A nanobody against UPF0125 protein EPN38_09120, edit by edit

The target is UPF0125 protein EPN38_09120 from Rhodanobacteraceae.

Target sequence: MPDAATIRVSVVYAGPQRVFRAEVELPKGSTVAEAIARSRIRESRPDVDIHPDRVGVFARKAALATPLRDGDRVEIYRPLALDPKEARRRRARKG

Starting nanobody (both chains numbered sequentially): DVQLVESGGGLVQPGGSLRLSCAASESISRAEFMAWYRQGPGEQRELVAVITSKGYPNYADSVKGRFTISRDNAKNMVYLLMSNLRPEDTAVYYCNRDGIPPWGQGTQVTVSS

A model of the two together, with the target as the first chain:
């Protein structure tokens, strides 16, 4: 097919009770953000907080704007055990 | 379907600034991402900036440090402040929700002396 300009990627989120996993097909050159939106994760997991600092590809931090390649695995990470508000308070006290 | 109308483009000299606006016909408060894309002559559409539903921005490397995306959910508006523009920024700029159709008509930005 001369116009097979799509890629297939997976989107995963390891929740406290079960894993979300979806495989999505996207135009070549699509980004992490587009894969996450296409996965419809917010429809099945409305509690997931999608933050630019907590996404990755193959266990490496990636930006939402990062272009994807065929076969990539997009990962959405949970916040660290430390509350983000508490982390900001710690940084502010030291600053 | 959400209708998106882009505006604010124009002709500007290298090093100049422009502010693009995007008006949405429906509430954008629950959109996972609002984004700006651009498409230059003979090129594929490229994501340049994205902002999450909670207001966290992110940028393509090619525009990082020069472009600022923001959203005003109360007004259903998304903005792109472009600074230090270069000829390679010449493109039609599109606002989009979640990276999926439909696309607006876009707004032309031309950077030339």

All structures and changes in binding here are computed predictions, not measurements.

Trial 1. T52A, in the nanobody's CDR2, is predicted to bind far worse. T52 packs against target P52, and with alanine there is no reliable pose for the complex. Alanine lacks threonine's methyl branch and hydroxyl, so it may leave a gap beside the proline ring or give the CDR2 loop less support. The starting design remains the template, the best design so far.

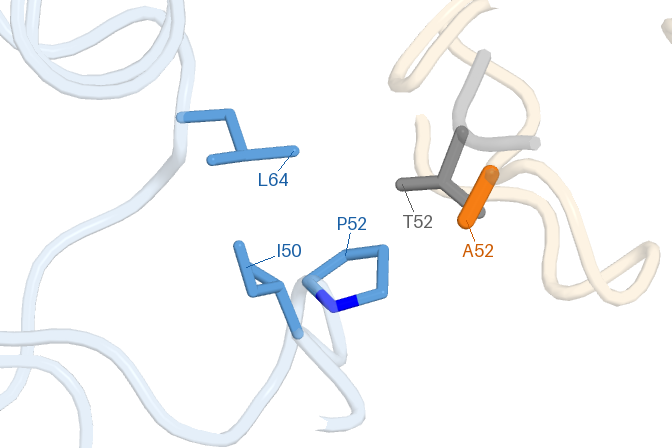
T52A near target I50, P52 and L64, with the old side chain in gray, the new one in orange and target residues in blue. Only one of the repeated predictions is pictured each time, with dashes for its possible hydrogen bonds; the description keeps to bonds found in a majority of the models.

Trial 2. S53R and Y59W, both in CDR2, together improve predicted binding. S53 only grazes target R42, and R53 puts a positive charge near that arginine, which would normally be unfavorable. Position 59 brushes target A65 with either ring. Framework L47 gains packing against target T31, which may help, but the direct contacts don't explain the gain and neither edit can be credited alone. Both enter the template.

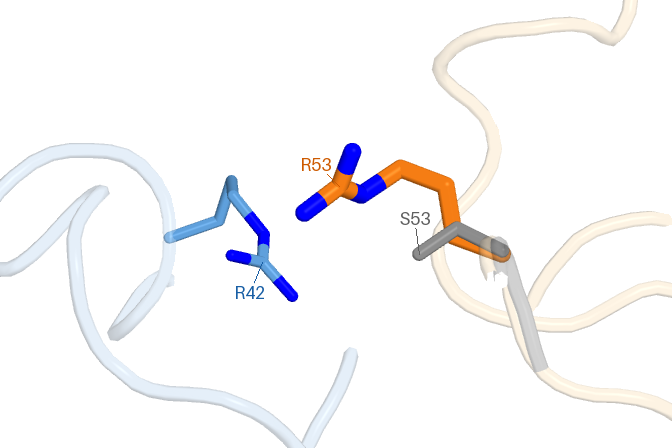
S53R beside target R42.

Trial 3. With E32D in CDR1 and N58Y in CDR2, predicted binding drops sharply. In the template, binder E32 packs against target I50, while N58 lies against target A63 and L64 and hydrogen bonds to the backbone of L64 and A65. The variant has no dependable pose. Aspartate shortens the reach at 32 and tyrosine replaces a compact amide with a large ring, so either could be responsible. Neither is kept.

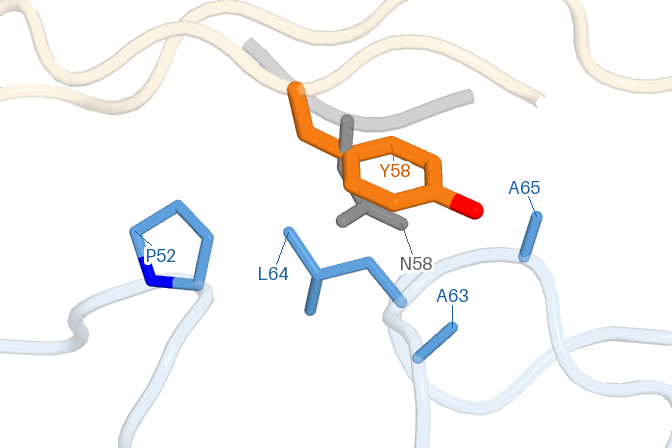
N58Y with target P52, A63, L64 and A65.

Trial 4. I100T, in CDR3, leaves predicted binding about the same. Isoleucine and threonine both make only glancing contact with target R38. The position seems too peripheral for a smaller, more polar side chain to matter, and the template keeps I100.

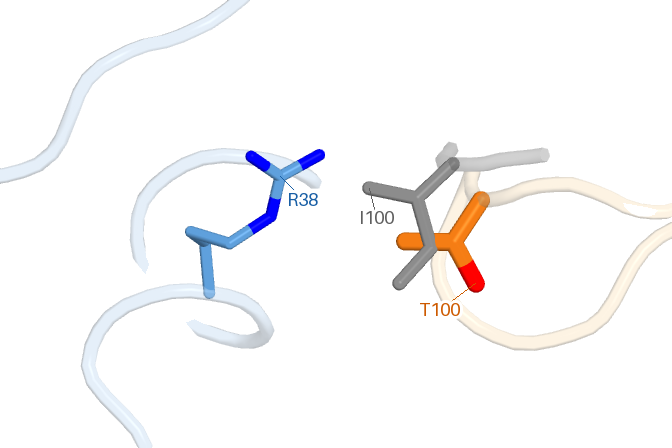
I100T next to target R38.

Trial 5. F33Y in CDR1 plus V50I in CDR2 is predicted to impair binding severely. Binder F33 sits in a hydrophobic patch formed by target A33, I36, A37, I50 and L64, and binder V50 also packs against L64. No convincing pose emerges after the edits. The added hydroxyl could be stranded among nonpolar groups, or the extra carbon at 50 could crowd L64. The pair is discarded.

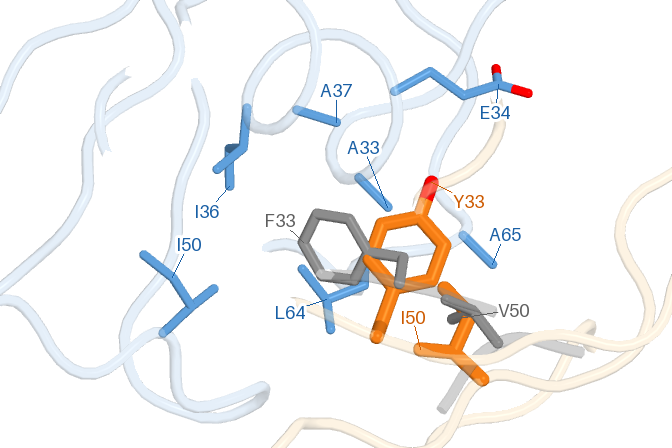
F33Y and V50I among target A33, E34, I36, A37, I50, L64 and A65.

Trial 6. Predicted binding is reduced by the CDR2 pair P57M and W59M. Before and after, position 57 just skims target P52 and position 59 just skims target A65, so the contacts offer no explanation. Trading a rigid proline and a broad ring for flexible methionines might loosen the nanobody's own structure. P57 and W59 stay.

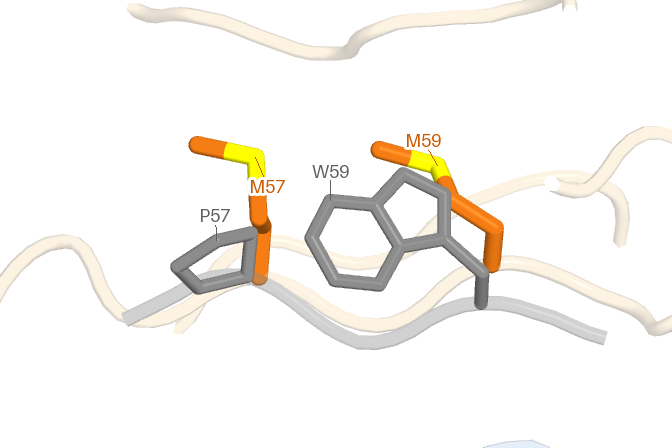
P57M and W59M, with no target residue near enough to be drawn.

Trial 7. The variant carrying R53E and N58L is predicted to bind much worse. Glutamate looks like a better neighbor for target R42 than arginine does, but with no trustworthy pose, no salt bridge can be claimed. Leucine at 58 cannot make asparagine's side-chain hydrogen bonds to the backbone of target L64 and A65, a plausible cost that could mask any effect at 53. The template is unchanged.

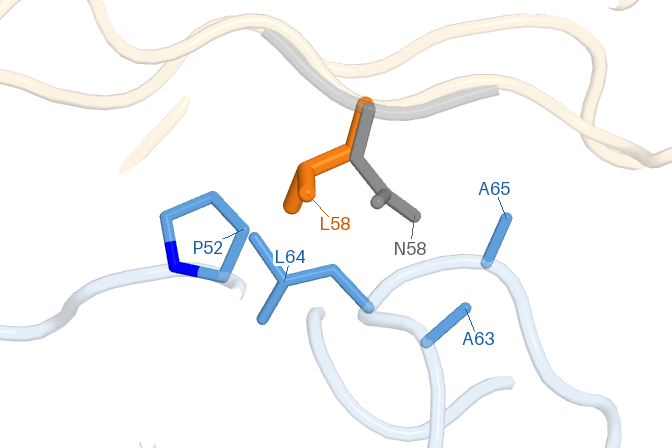
N58L near target P52, A63, L64 and A65, with the variant laid onto the earlier design's pose.

Trial 8. Y56N with N58M, both in CDR2, brings a large loss in predicted binding. Binder Y56 normally rests against target H51 and P52, and asparagine offers far less surface to those rings. Methionine at 58 also gives up the polar group that meets the target backbone. The complex cannot be placed with confidence, and the two effects cannot be separated. Both edits are dropped.

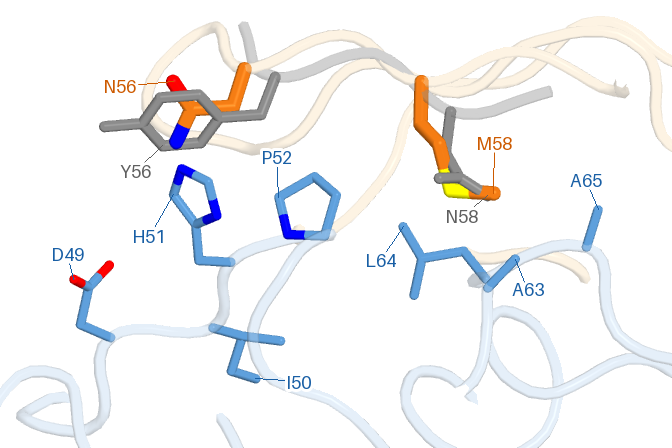
Y56N and N58M beside target D49, I50, H51, P52, A63, L64 and A65.

Trial 9. N58W alone is predicted to bind worse. Tryptophan packs against target P52, L64 and A65, but the contact with A63 and both backbone hydrogen bonds disappear. Binder L47 also loses its contact with target T31. Extra nonpolar surface apparently doesn't compensate for the polar anchor, so the template retains N58.

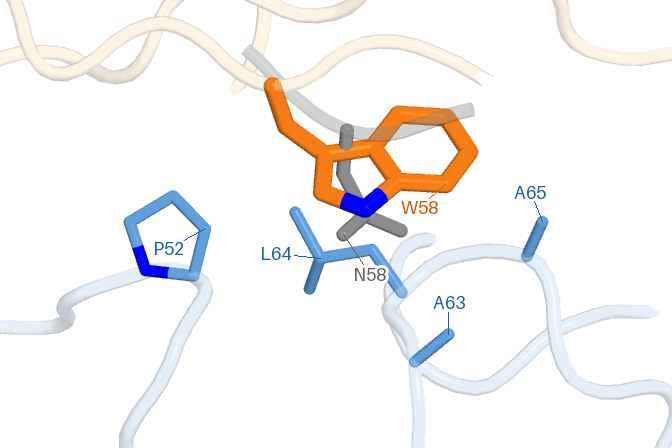
N58W against target P52, A63, L64 and A65.

Trial 10. F33L on its own greatly reduces predicted binding. Phenylalanine spans target A33, I36, A37, I50 and L64, whereas the leucine variant finds no reliable pose. Since leucine is also hydrophobic, this suggests the patch needs the size and flat shape of the ring as well. F33 stays.

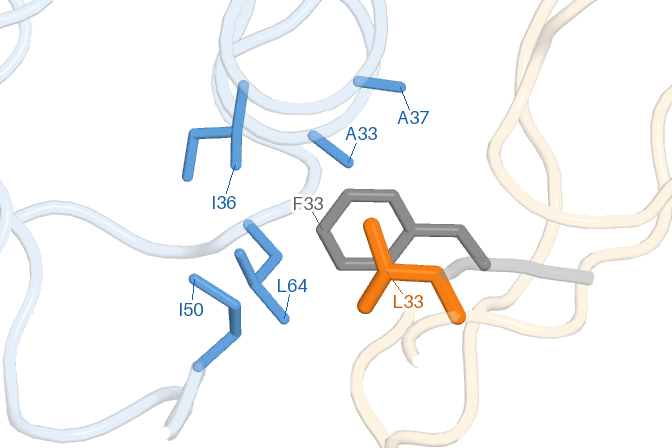
F33L at the patch formed by target A33, I36, A37, I50 and L64.

Trial 11. Predicted binding is essentially unchanged by G99A and I100T in CDR3. Alanine packs against target E34, which glycine hardly reaches. Meanwhile, T100 has no lasting target contact, and binder D98 stops packing against target A37. Small gains and losses may cancel, and neither edit is carried forward.

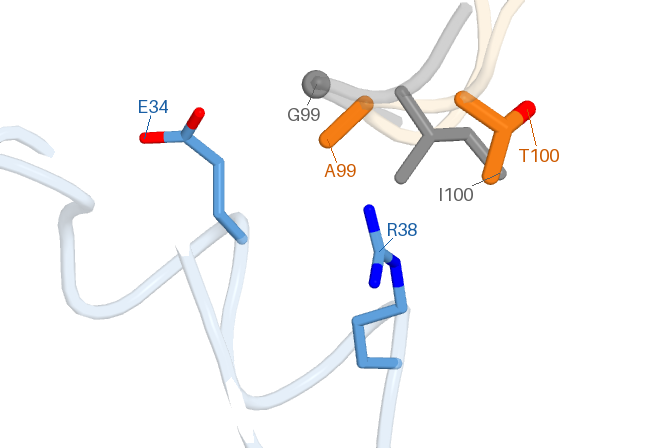
G99A and I100T near target E34 and R38.

Trial 12. N58D is predicted to improve binding. Aspartate keeps the packing against target A63 and L64 and the hydrogen bond to the L64 backbone. It loses the bond to A65 and gains packing against target P52. Tryptophan also reached P52 and fared worse, so that contact alone is unlikely to be the reason. More plausibly, aspartate preserves asparagine's compact shape while its carboxylate is a stronger acceptor for a backbone NH. D58 joins the template.

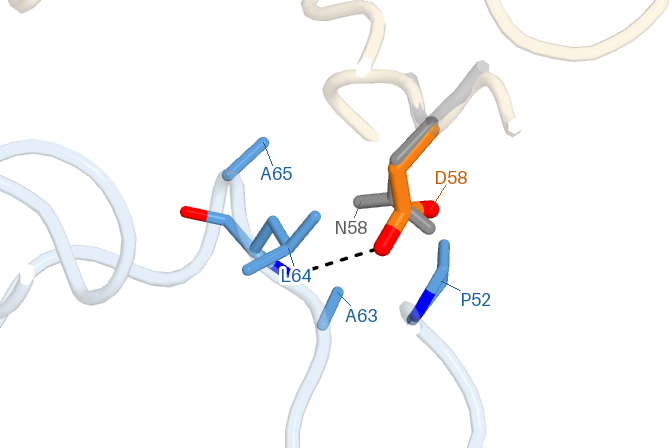
N58D beside target P52, A63, L64 and A65.

Trial 13. Combining F33V and Y56Q is predicted to make binding far worse. The edits remove the binder's ring from the hydrophobic patch around target I36 and its ring from target H51 and P52, and no credible pose remains. Given the leucine result, the still smaller valine could be enough to explain this, so the effect of Y56Q is unknown. Both rings are retained.

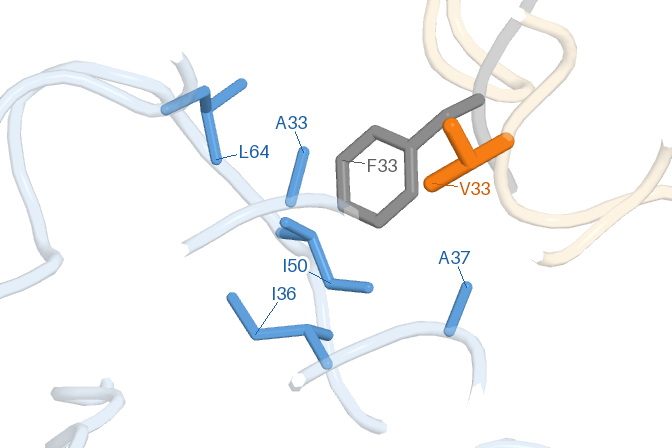
F33V facing target A33, I36, A37, I50 and L64.

Trial 14. D98E and G99Y, in CDR3, are predicted to impair binding. Tyrosine packs against target A33, E34 and A37, much more than glycine does, while E98 only grazes the A37 that D98 packed against. The ring may displace its neighbor, or the longer acid may fit poorly. Either way, added contact is no guarantee of a gain, and the pair is set aside.

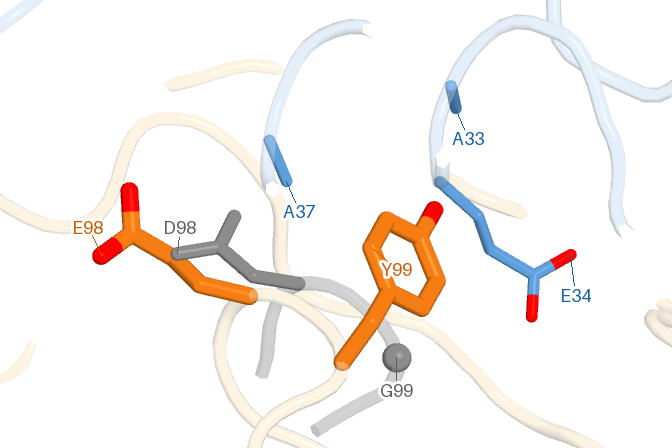
D98E and G99Y along target A33, E34 and A37.

Trial 15. D58L is predicted to bind far worse. Aspartate packs against target P52, A63 and L64 and hydrogen bonds to the L64 backbone, while leucine yields no dependable pose. The two have a similar branched shape, so this single edit points to polarity as a requirement at 58. The template keeps D58.

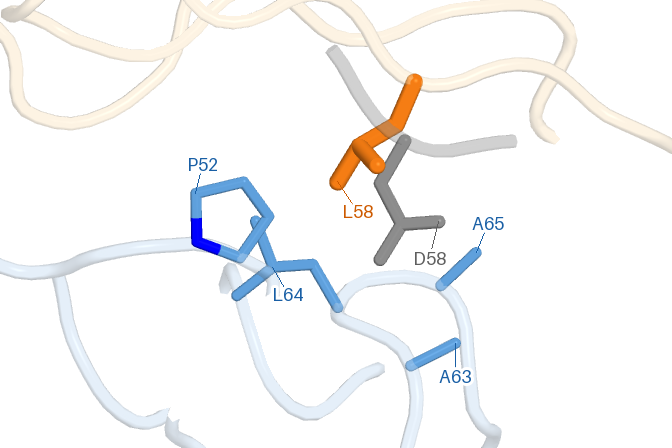
D58L with target P52, A63, L64 and A65.

Trial 16. Predicted binding falls steeply with F33N and G99P, and the pose becomes uncertain. Asparagine puts a small polar group where F33 filled the target's hydrophobic patch. Proline constrains CDR3 where glycine lightly touched target E34. The earlier F33L result makes position 33 the likelier cause, though proline may contribute. Neither is adopted.

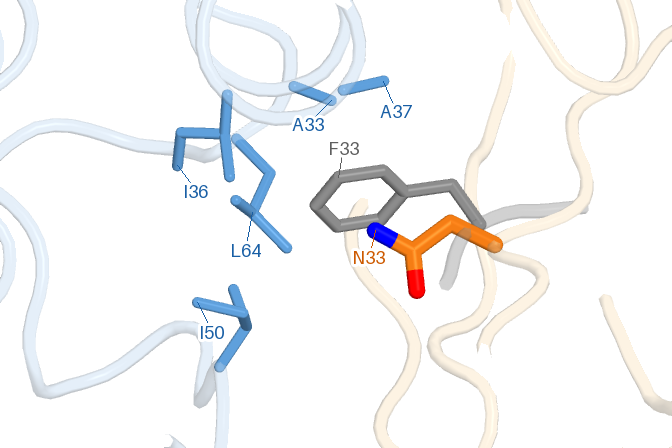
F33N near target A33, I36, A37, I50 and L64, with the variant laid onto the earlier design's pose.

Trial 17. The CDR3 pair G99R and I100K is predicted to bind better. Where glycine only brushed target E34, arginine forms a salt bridge with it, hydrogen bonds to target S30 and the backbone of G29, and packs against P27, S30 and E34. Its long chain and charged tip suit an acid flanked by hydrogen-bond acceptors. Position 100 has no persistent target contact before or after, so R99 is the likelier contributor, although it is not tested alone. Both edits are kept.

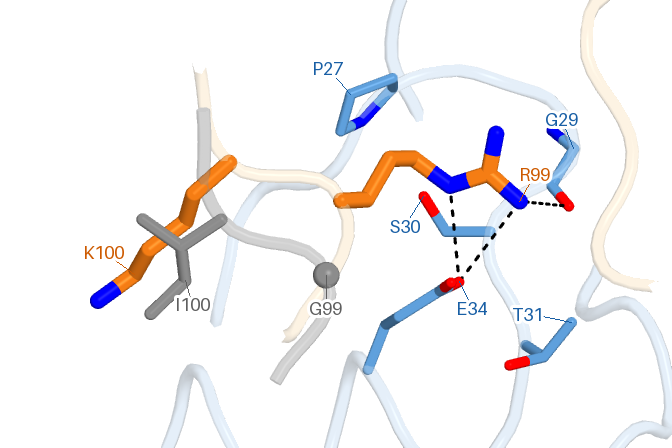
G99R and I100K with target P27, G29, S30, T31 and E34.

The best design overall carries S53R, N58D, Y59W, G99R and I100K. It has a confidently modelled interface and is predicted to bind far better than the start.

Final sequence: DVQLVESGGGLVQPGGSLRLSCAASESISRAEFMAWYRQGPGEQRELVAVITRKGYPDWADSVKGRFTISRDNAKNMVYLLMSNLRPEDTAVYYCNRDRKPPWGQGTQVTVSS

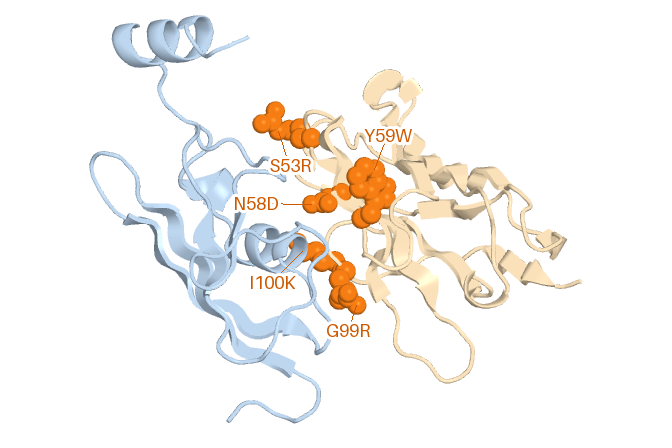
The whole final complex, with the target in pale blue, the binder in pale orange and side chains that differ from the start as orange spheres.

So what does this target want? The predictions favor phenylalanine at binder position 33, filling the patch of target A33, I36, A37, I50 and L64. They favor a compact hydrogen-bond acceptor at 58 against the L64 backbone, with aspartate ahead of asparagine, and they favor keeping T52 against target P52. Arginine looks best suited to 99, where it reaches target E34, S30 and G29, though that evidence comes from a paired edit.

Around these, the final model has binder V50 on target L64, Y56 on H51 and P52, D98 on A37 and L47 on T31 and A65. Binder Y37 hydrogen bonds to target E34, and binder E32 and K54 form salt bridges with target R42 and D49, respectively. None of these supporting positions is tested alone. Position 100 appears tolerant, and R53's place in the design is no evidence that like charges help.

The predictions argue against shrinking 33 or 52 and against bulky or nonpolar side chains at 58. Every variant that replaces F33 or Y56 fares much worse, so both rings are best left in place.